# Designing a minibinder against a DUF3788 domain-containing protein

The target is a DUF3788 domain-containing protein from Bacillota.

Target sequence: MLEKVPTSEDLISLIGKPLFEVWTSLCNMIDQKYDMEHLWNDGGKAWAYEYKYRRGGKTLCALYAKENCFGFMVIFGKNEREKFEEDKQNYSIEVQKIYNEAKTYHDGKWMMFELTDASLITDMEKLLLIKRKPNKK

Starting binder sequence: MSLREEAQELYEEAARLARENDIEAEQRMFIEYLHDKLEGYMEDGREANDEELEEIIASLKEMIEEIKQ

The predicted pose of the binder on its target:
């Protein structure tokens, strides 16, 4: 856990204002639908920050930030992959490509989506619906 | 040793390696994900069966090897 969480100004300086607006839109979508704990961590080796949505011993997703770049990460277990496969053709081509190329361990596929604009937010919302039903109205 | 005990030992090794090395945040998150499943938090909220425990074990072994590289 970070000693000091990044401010909005820290994030704008790191990823730029246009990407910060996409980040905010994505977070607002998640916050509207899900009652989750919000956890800031260091970003590890490749990223500056990790912003994790977690509750009840399960992680829903995480956002990652580094210079001029942010990513959205979700992990699909076997049942979630089966659900995605049933509806795969209704996702954007970019999401299908990342899913097909993402590494699958024996039990888990982790997908990192690097967002450049808001065009994928609707697809990210669909991915979250596979993991968890919204618990807000 | 049971499958659950084996998985727990592998998780503890992966967690130790994660603390001792500068690993990717994604690897850290995946180790947490596998631990969540081992603690009875499958995607649908049930406990892992033997087949699922074997998959968790295999994933932990693969993660440990990646960290050691």
């Amino acid at each position: 856990m970070l000693e000091k969480v990044p401010t909005s100004e820290d994030l704008i300086s790191l990823i730029g204002k246009p990407l910060f607006e996409v980040w905010t839109s994505l977070c607002n979508m998640i916050d509207q639908k899900y009652d989750m704990e919000h956890l800031w961590n260091d970003g590890g080796k490749a990223w500056a920050y990790e912003y994790k949505y977690r509750r009840g011993g399960k992680t829903l997703c995480a956002l990652y930030a580094k210079e001029n770049c942010f990513g959205f990460m979700v992990i699909f277990g076997k049942n979630e992959r089966e659900k995605f496969e049933e509806d795969k053709q209704n996702y954007s081509i970019e999401v299908q490509k990342i899913y097909n190329e993402a590494k699958t361990y024996h039990d888990g596929k982790w997908m990192m989506f690097e967002l450049t604009d808001a065009s994928l937010i609707t697809d990210m919302e669909k991915l979250l619906l596979i993991k968890r039903k919204p618990n807000k109205k | 040793m049971s499958l659950r005990e084996e998985a727990q030992e592998l998780y503890e090794e992966a967690a130790r390696l994660a603390r001792e090395n500068d690993i990717e945040a994604e690897q850290r998150m995946f180790i947490e994900y596998l631990h969540d499943k081992l603690e009875g938090y499958m995607e649908d909220g049930r406990e892992a069966n033997d087949e699922e425990l074997e998959e968790i074990i295999a994933s932990l072994k693969e993660m440990i090897e990646e960290i050691k590289q």

All structures and binding effects here are model predictions, so experiments might show something different.

## Step 1: I56V

Binder Ile56, in helix 3, only grazes target Asp107. Is predicted binding lower or higher after I56V?

Result: Neither; essentially the same. Valine grazes the same residue, suggesting that the extra carbon of isoleucine contributes little. The starting binder remains the working design.

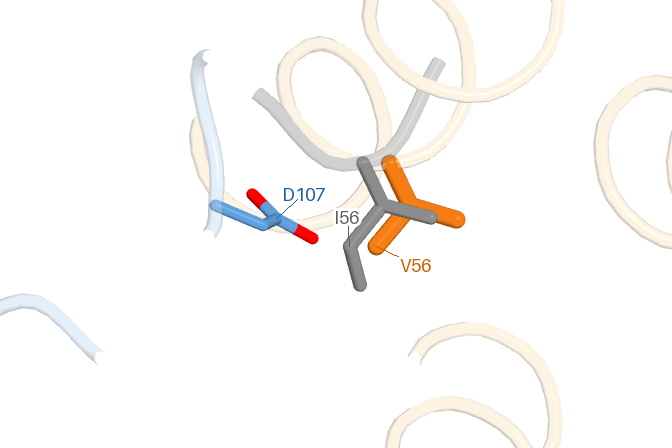
I56V beside target Asp107, with the old side chain gray, the new one orange and the target blue. In every panel, a dashed line is a polar contact in that particular model; a bond that most other predictions lack is treated as absent in the text.

## Step 2: E26D

Binder Glu26, in helix 2, rests against target Met73, Trp110 and Met112. Does E26D improve the modelled fit?

Result: No, predicted binding is about unchanged, and the mutation is dropped. The shorter aspartate reaches only target Trp110, so the methionine contacts appear dispensable.

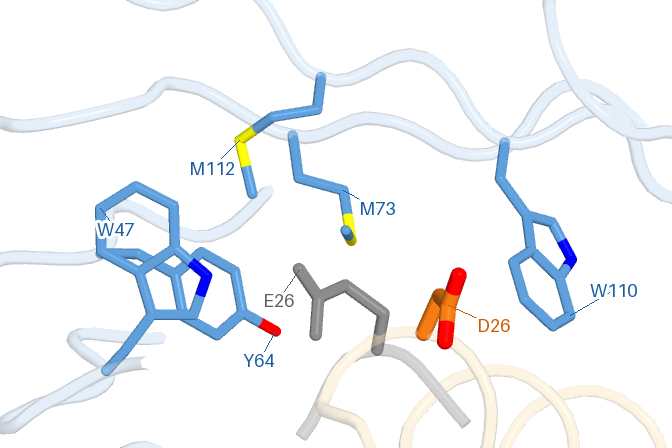
E26D with target Trp47, Tyr64, Met73, Trp110 and Met112.

## Step 3: M42E

Binder Met42, in a loop, hydrogen-bonds through its backbone to target Lys58. Where does M42E stand against the working design in predicted binding?

Result: About level, so methionine stays. Glutamate lies against target Lys58 without the backbone bond, apparently an even trade.

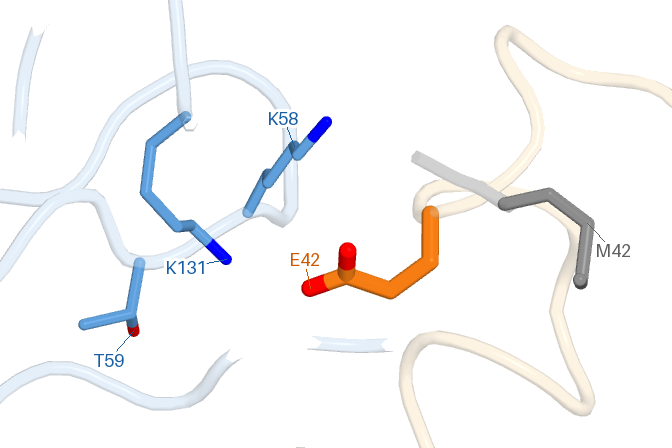
M42E with target Lys58, Thr59 and Lys131.

## Step 4: E26Q + E32R

In binder helix 2, Glu26 touches target Met73, Trp110 and Met112, while Glu32 forms salt bridges with target Lys52 and Arg54 and a hydrogen bond with Thr59. Is predicted binding lower or higher after E26Q + E32R?

Result: Much lower, and both are dropped. Binder Gln26 keeps the same partners, but Arg32 only brushes target Lys52, and binder Asp36 loses its bridge to target Arg54. A positive charge facing a positive patch is the likely problem, though this pair isolates neither mutation.

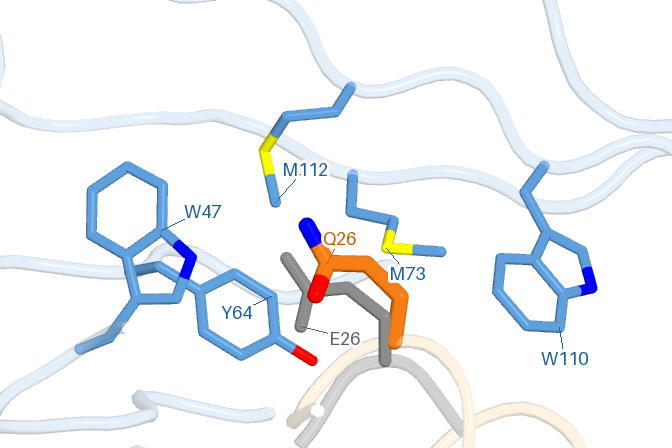
E26Q with target Met73, Trp110 and Met112.

## Step 5: Y41N + E62D

Binder loop residue Tyr41 lies along target Gly56, Gly57 and Lys58. Binder Glu62, in helix 3, pairs with target Lys103 and touches Tyr105. Does Y41N + E62D improve the modelled fit?

Result: Yes, predicted binding improves, and both enter the working design. Binder Asn41 hydrogen-bonds to the backbone of target Gly57, while binder Asp62 trades the salt bridge for a hydrogen bond to target His106. Binder Glu43 gains bridges to target Lys131 and Arg132. A better-seated loop may explain the gain, but neither mutation can be credited alone.

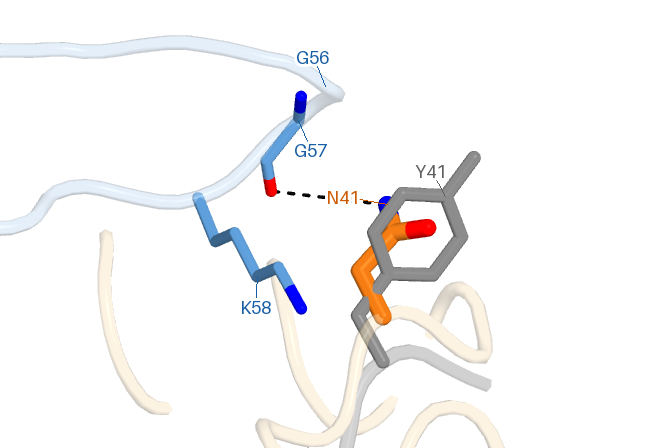
Y41N with target Gly56, Gly57 and Lys58.

## Step 6: E24S

Binder Glu24, in the loop before helix 2, leans on target Lys45. Where does E24S stand against the working design in predicted binding?

Result: Roughly level, so glutamate stays. Serine makes no lasting target contact, which suggests that this side chain matters little.

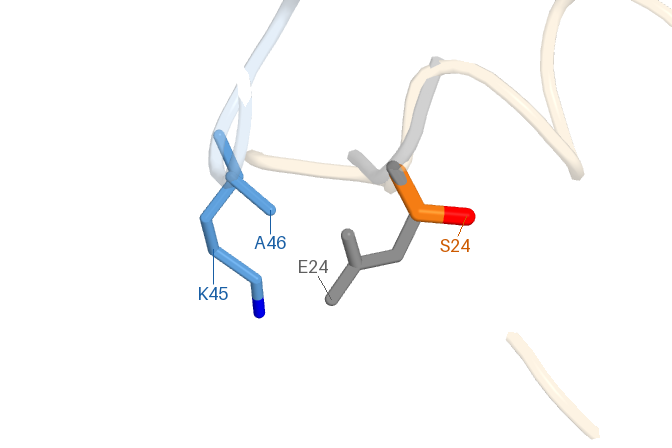
E24S with target Lys45 and Ala46.

## Step 7: E32N

Binder Glu32 bridges to target Lys52 and Arg54 and hydrogen-bonds to Thr59. Is predicted binding lower or higher after E32N?

Result: Neither; essentially the same, and glutamate stays. Asparagine gives up those bonds and merely grazes target Lys52. The salt bridges may add little overall, perhaps because pairing charges means stripping water from them.

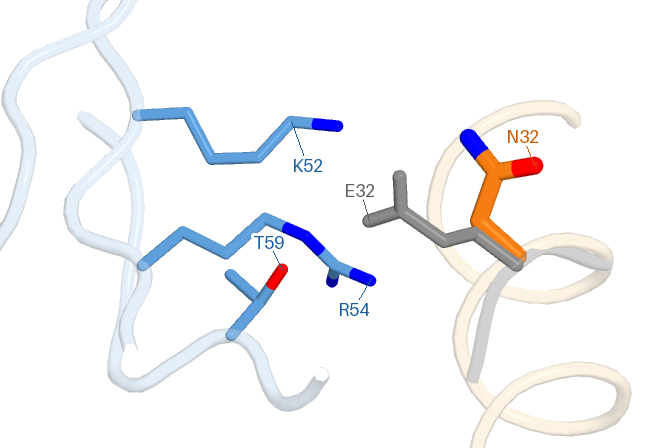
E32N with target Lys52, Arg54 and Thr59.

## Step 8: N41E

Binder Asn41 hydrogen-bonds to the backbone of target Gly57. Does N41E improve modelled complementarity?

Result: No, predicted binding worsens, so asparagine stays. Glutamate touches target Gly57 and Lys58, bonding to the latter through its own backbone. The original hydrogen bond disappears, as do the bridges from binder Glu43 to target Lys131 and Arg132, which probably accounts for the decline.

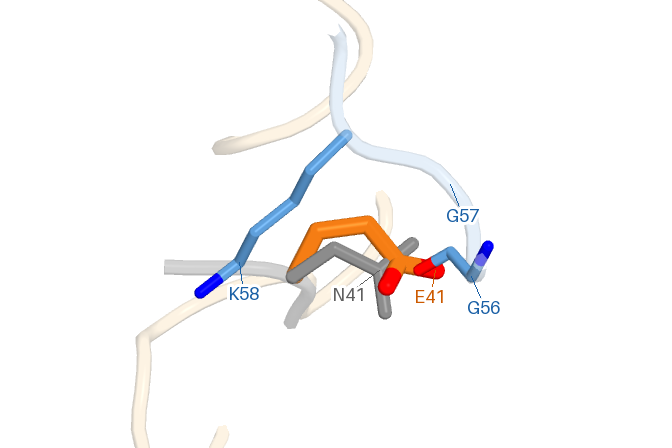
N41E with target Gly56, Gly57 and Lys58.

## Step 9: I23D + E26Y

Binder loop residue Ile23 shares a backbone hydrogen bond with target Lys45, and binder Glu26 contacts target Met73, Trp110 and Met112. Where does I23D + E26Y stand in predicted binding?

Result: Behind the working design; neither is kept. Binder Asp23 preserves the backbone bond, but Tyr26 touches only target Trp110. Binder Met29 loses target Cys61 and Ile75, and binder Phe30 loses target Trp110. The bulky ring may disturb neighbouring packing, although the aspartate could also contribute.

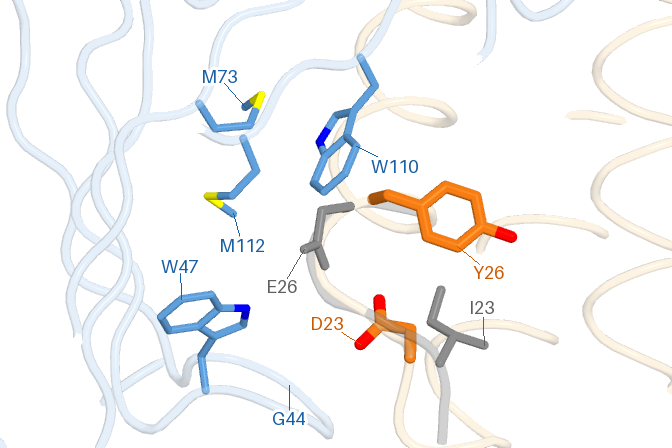
I23D + E26Y with target Gly44, Trp47, Met73, Trp110 and Met112.

## Step 10: M42D

The backbone of binder Met42 still bonds to target Lys58. Is predicted binding lower or higher after M42D?

Result: Lower, so methionine stays. Aspartate scarcely reaches target Lys58, and binder Glu43 loses target Lys131 and Arg132. Those bridges are absent from the design that tolerates M42E in step 3, which may explain why similar mutations fare differently.

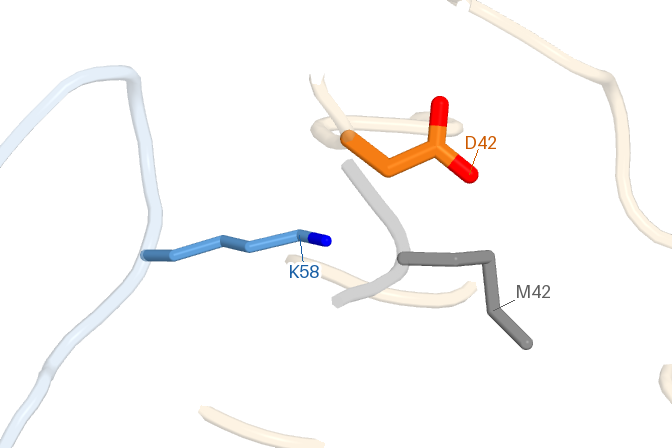
M42D with target Lys58.

## Step 11: Y33S + S59L

Binder Tyr33, in helix 2, sits against target Ile75 and bonds to the backbone of Asp107. Binder Ser59, in helix 3, hydrogen-bonds to the target backbone at His106 and Asp107. Does Y33S + S59L improve the modelled fit?

Result: No, predicted binding worsens sharply, and both are dropped. Binder Ser33 has no stable target contact, while Leu59 touches target His106 without hydrogen bonding. Losing both ring packing and polar bonds probably hurts, in unknown proportions.

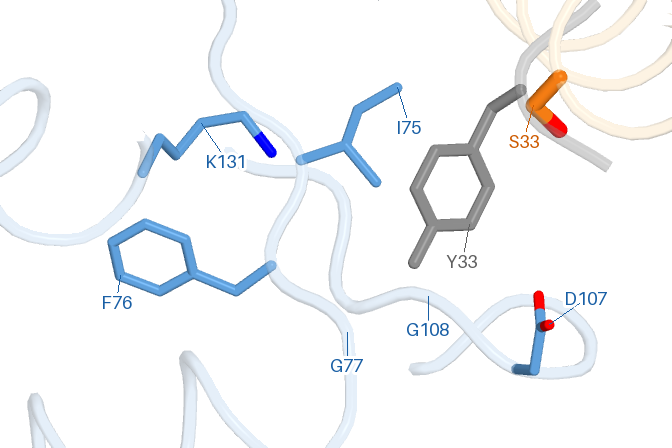
Y33S with target Ile75, Gly77, Asp107 and Gly108.

## Step 12: E55D

Binder Glu55, in helix 3, touches target His106 and Asp107, close to the latter's negative charge. Where does E55D stand in predicted binding?

Result: Ahead, and it joins the working design. Aspartate keeps the same neighbours, including the like charge, while binder Tyr33 loses its bond to the backbone of target Asp107. These contacts do not explain the gain.

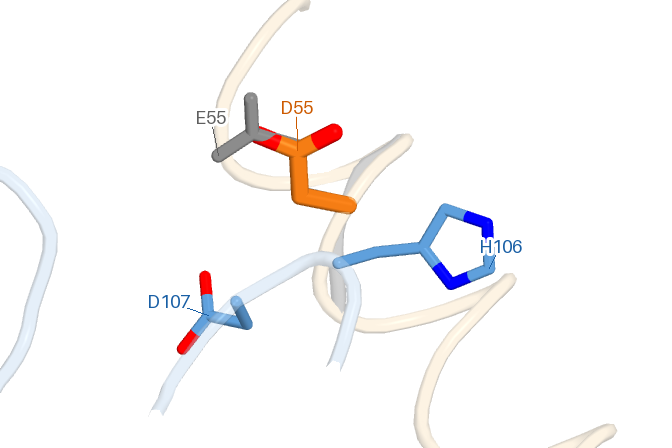
E55D with target His106 and Asp107.

## Step 13: Y33F

Binder Tyr33 now simply rests on target Ile75. Is predicted binding lower or higher after Y33F?

Result: Lower, so tyrosine stays. Phenylalanine keeps that contact, but binder Asn41 and Met42 lose their hydrogen bonds to target Gly57 and Lys58. The hydroxyl may help indirectly, by suiting its polar surroundings and keeping the binder aligned.

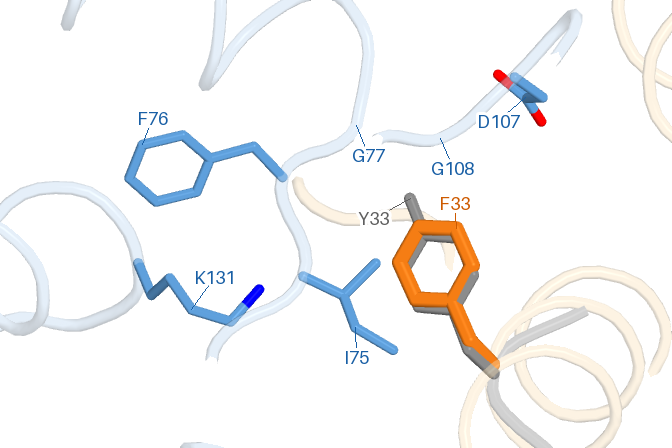
Y33F with target Ile75, Gly77, Asp107 and Gly108.

## Step 14: S59N

Binder Ser59 bonds to the target backbone at His106 and Asp107. Does S59N improve modelled complementarity?

Result: No, predicted binding is essentially unchanged, and serine stays. Asparagine keeps the bond to target His106 and nestles against that residue, perhaps offsetting the binder's lost contacts with target Asp107.

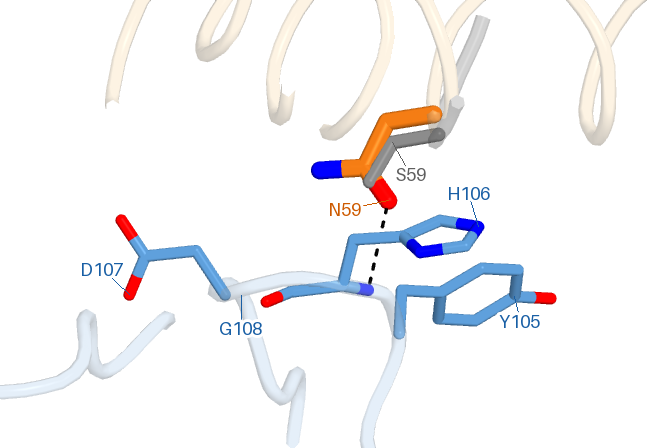
S59N with target Tyr105, His106, Asp107 and Gly108.

## Step 15: E32R

Binder Glu32 still pairs with target Lys52 and Arg54. Where does E32R alone stand in predicted binding?

Result: Far behind the working design, and it is dropped. Arginine puts its positive charge beside target Arg54, and the binder loop loses bonds to target Lys58 and Lys131. Since neutral asparagine is tolerated here, repulsion or bulk is a likelier cause than the missing glutamate bridges.

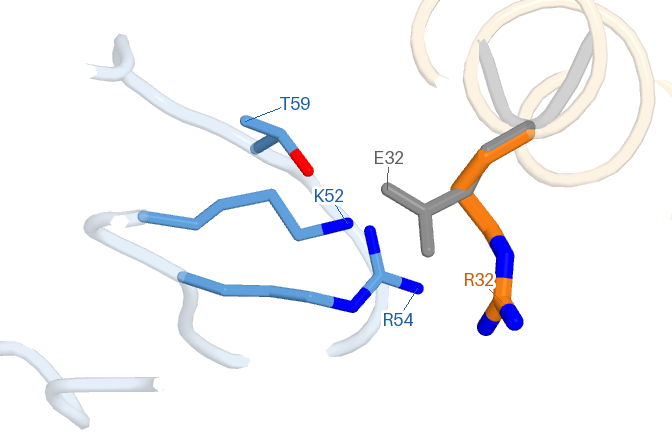
E32R with target Lys52, Arg54 and Thr59.

## Step 16: A25P

Binder Ala25, at the start of helix 2, tucks against target Tyr64. Is predicted binding lower or higher after A25P?

Result: Much lower, so alanine stays. Proline adds contact with target Trp47, but binder Ile23 loses its backbone bond to target Lys45, and binder Arg28 loses its bonds to target Asp42. The rigid ring probably displaces this stretch of the binder.

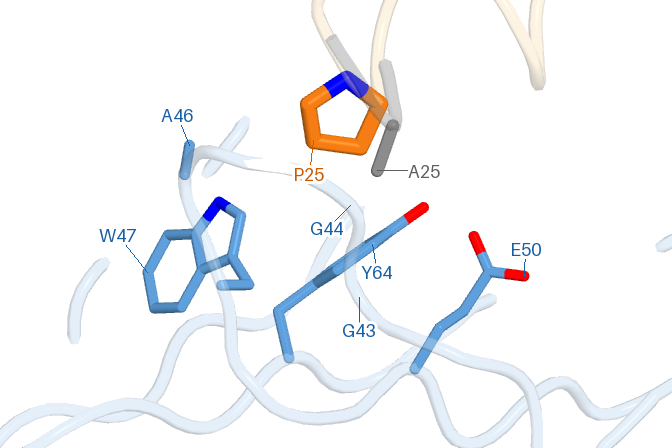
A25P with target Trp47, Glu50 and Tyr64.

## Step 17: E66Y

Binder Glu66, in helix 3, forms a salt bridge with target Lys103 and a hydrogen bond with Tyr105. Does E66Y improve the modelled fit?

Result: No, predicted binding worsens greatly, so glutamate stays. Tyrosine finds no lasting partner, and binder Ser59 loses its bond to target His106. The carboxylate appears to anchor this end of the helix.

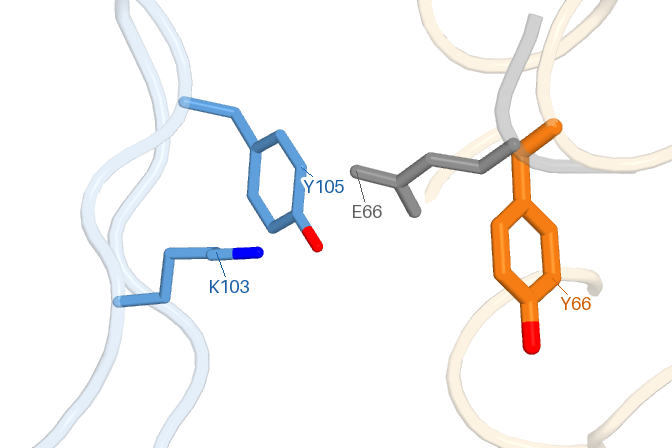
E66Y with target Lys103 and Tyr105.

## Step 18: R28N + D36S

In binder helix 2, Arg28 forms salt bridges with target Asp42 and Glu50, while Asp36 pairs with target Arg54. Where does R28N + D36S stand in predicted binding?

Result: Far behind the working design; neither is kept. Binder Asn28 makes no steady contact, Ser36 only skims target Gly57, and binder Glu43 loses target Lys131. Lost charge pairing is the likely cause, though the two mutations cannot be weighed separately.

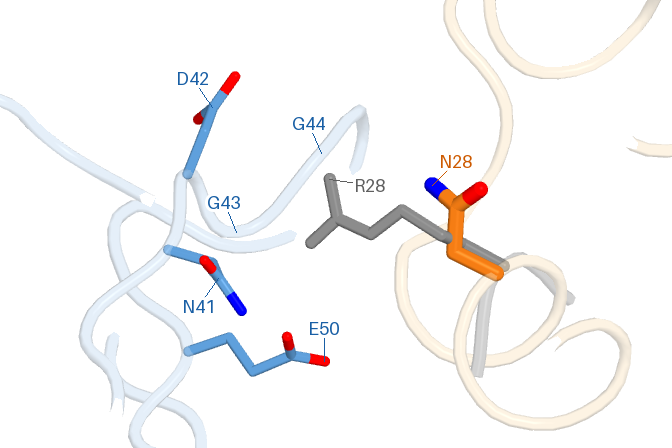
R28N with target Asp42, Gly43 and Glu50.

## Step 19: S59D

Binder Ser59 still bonds to the target backbone at His106 and Asp107. Is predicted binding lower or higher after S59D?

Result: Higher, and it joins the working design. Aspartate hydrogen-bonds to the target backbone at His106, Asp107 and Gly108, and to the His106 side chain. Binder Tyr33 also gains a bond to target Asp107. A carboxylate is a good acceptor for backbone NH groups, which plausibly outweighs the nearby negative charge of target Asp107.

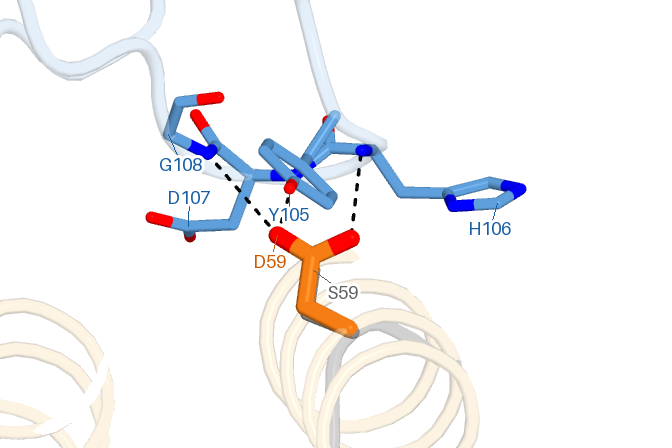
S59D with target Tyr105, His106, Asp107 and Gly108.

## The final design

The best design carries Y41N + E55D + S59D + E62D. It is predicted to bind far better than the starting binder, with a confidently modelled interface.

Final sequence: MSLREEAQELYEEAARLARENDIEAEQRMFIEYLHDKLEGNMEDGREANDEELEDIIADLKDMIEEIKQ

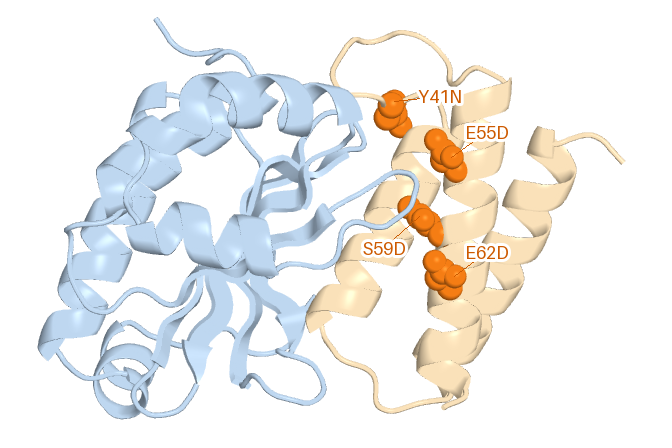
The final complex, with the target pale blue, the binder pale orange and side chains that differ from the start as orange spheres.

## What this target wants from a binder

In binder helix 2, the predictions favor alanine over proline at position 25 and tyrosine over phenylalanine at 33. Binder Met29 and Phe30 cover the hydrophobic surface around target Met73, Ile75 and Trp110, though neither is tested by mutation. Binder Arg28 and Asp36, tested only together, supply complementary charges. Position 32 accepts glutamate or neutral asparagine, but arginine is strongly disfavored.

In binder helix 3, the predictions favor acidic side chains: aspartate at 55, aspartate at 59 to grip the target's loop backbone, and glutamate over tyrosine at 66 to engage target Lys103 and Tyr105.

In the binder's connecting loop, they favor Asn41, introduced alongside Asp62, and Met42, with Glu43 reaching target Lys131 and Arg132. Glutamate at binder position 41 and aspartate at 42 lose those bridges and are disfavored. Binder positions 24, 26 and 56 tolerate the smaller residues tried, with no predicted gain.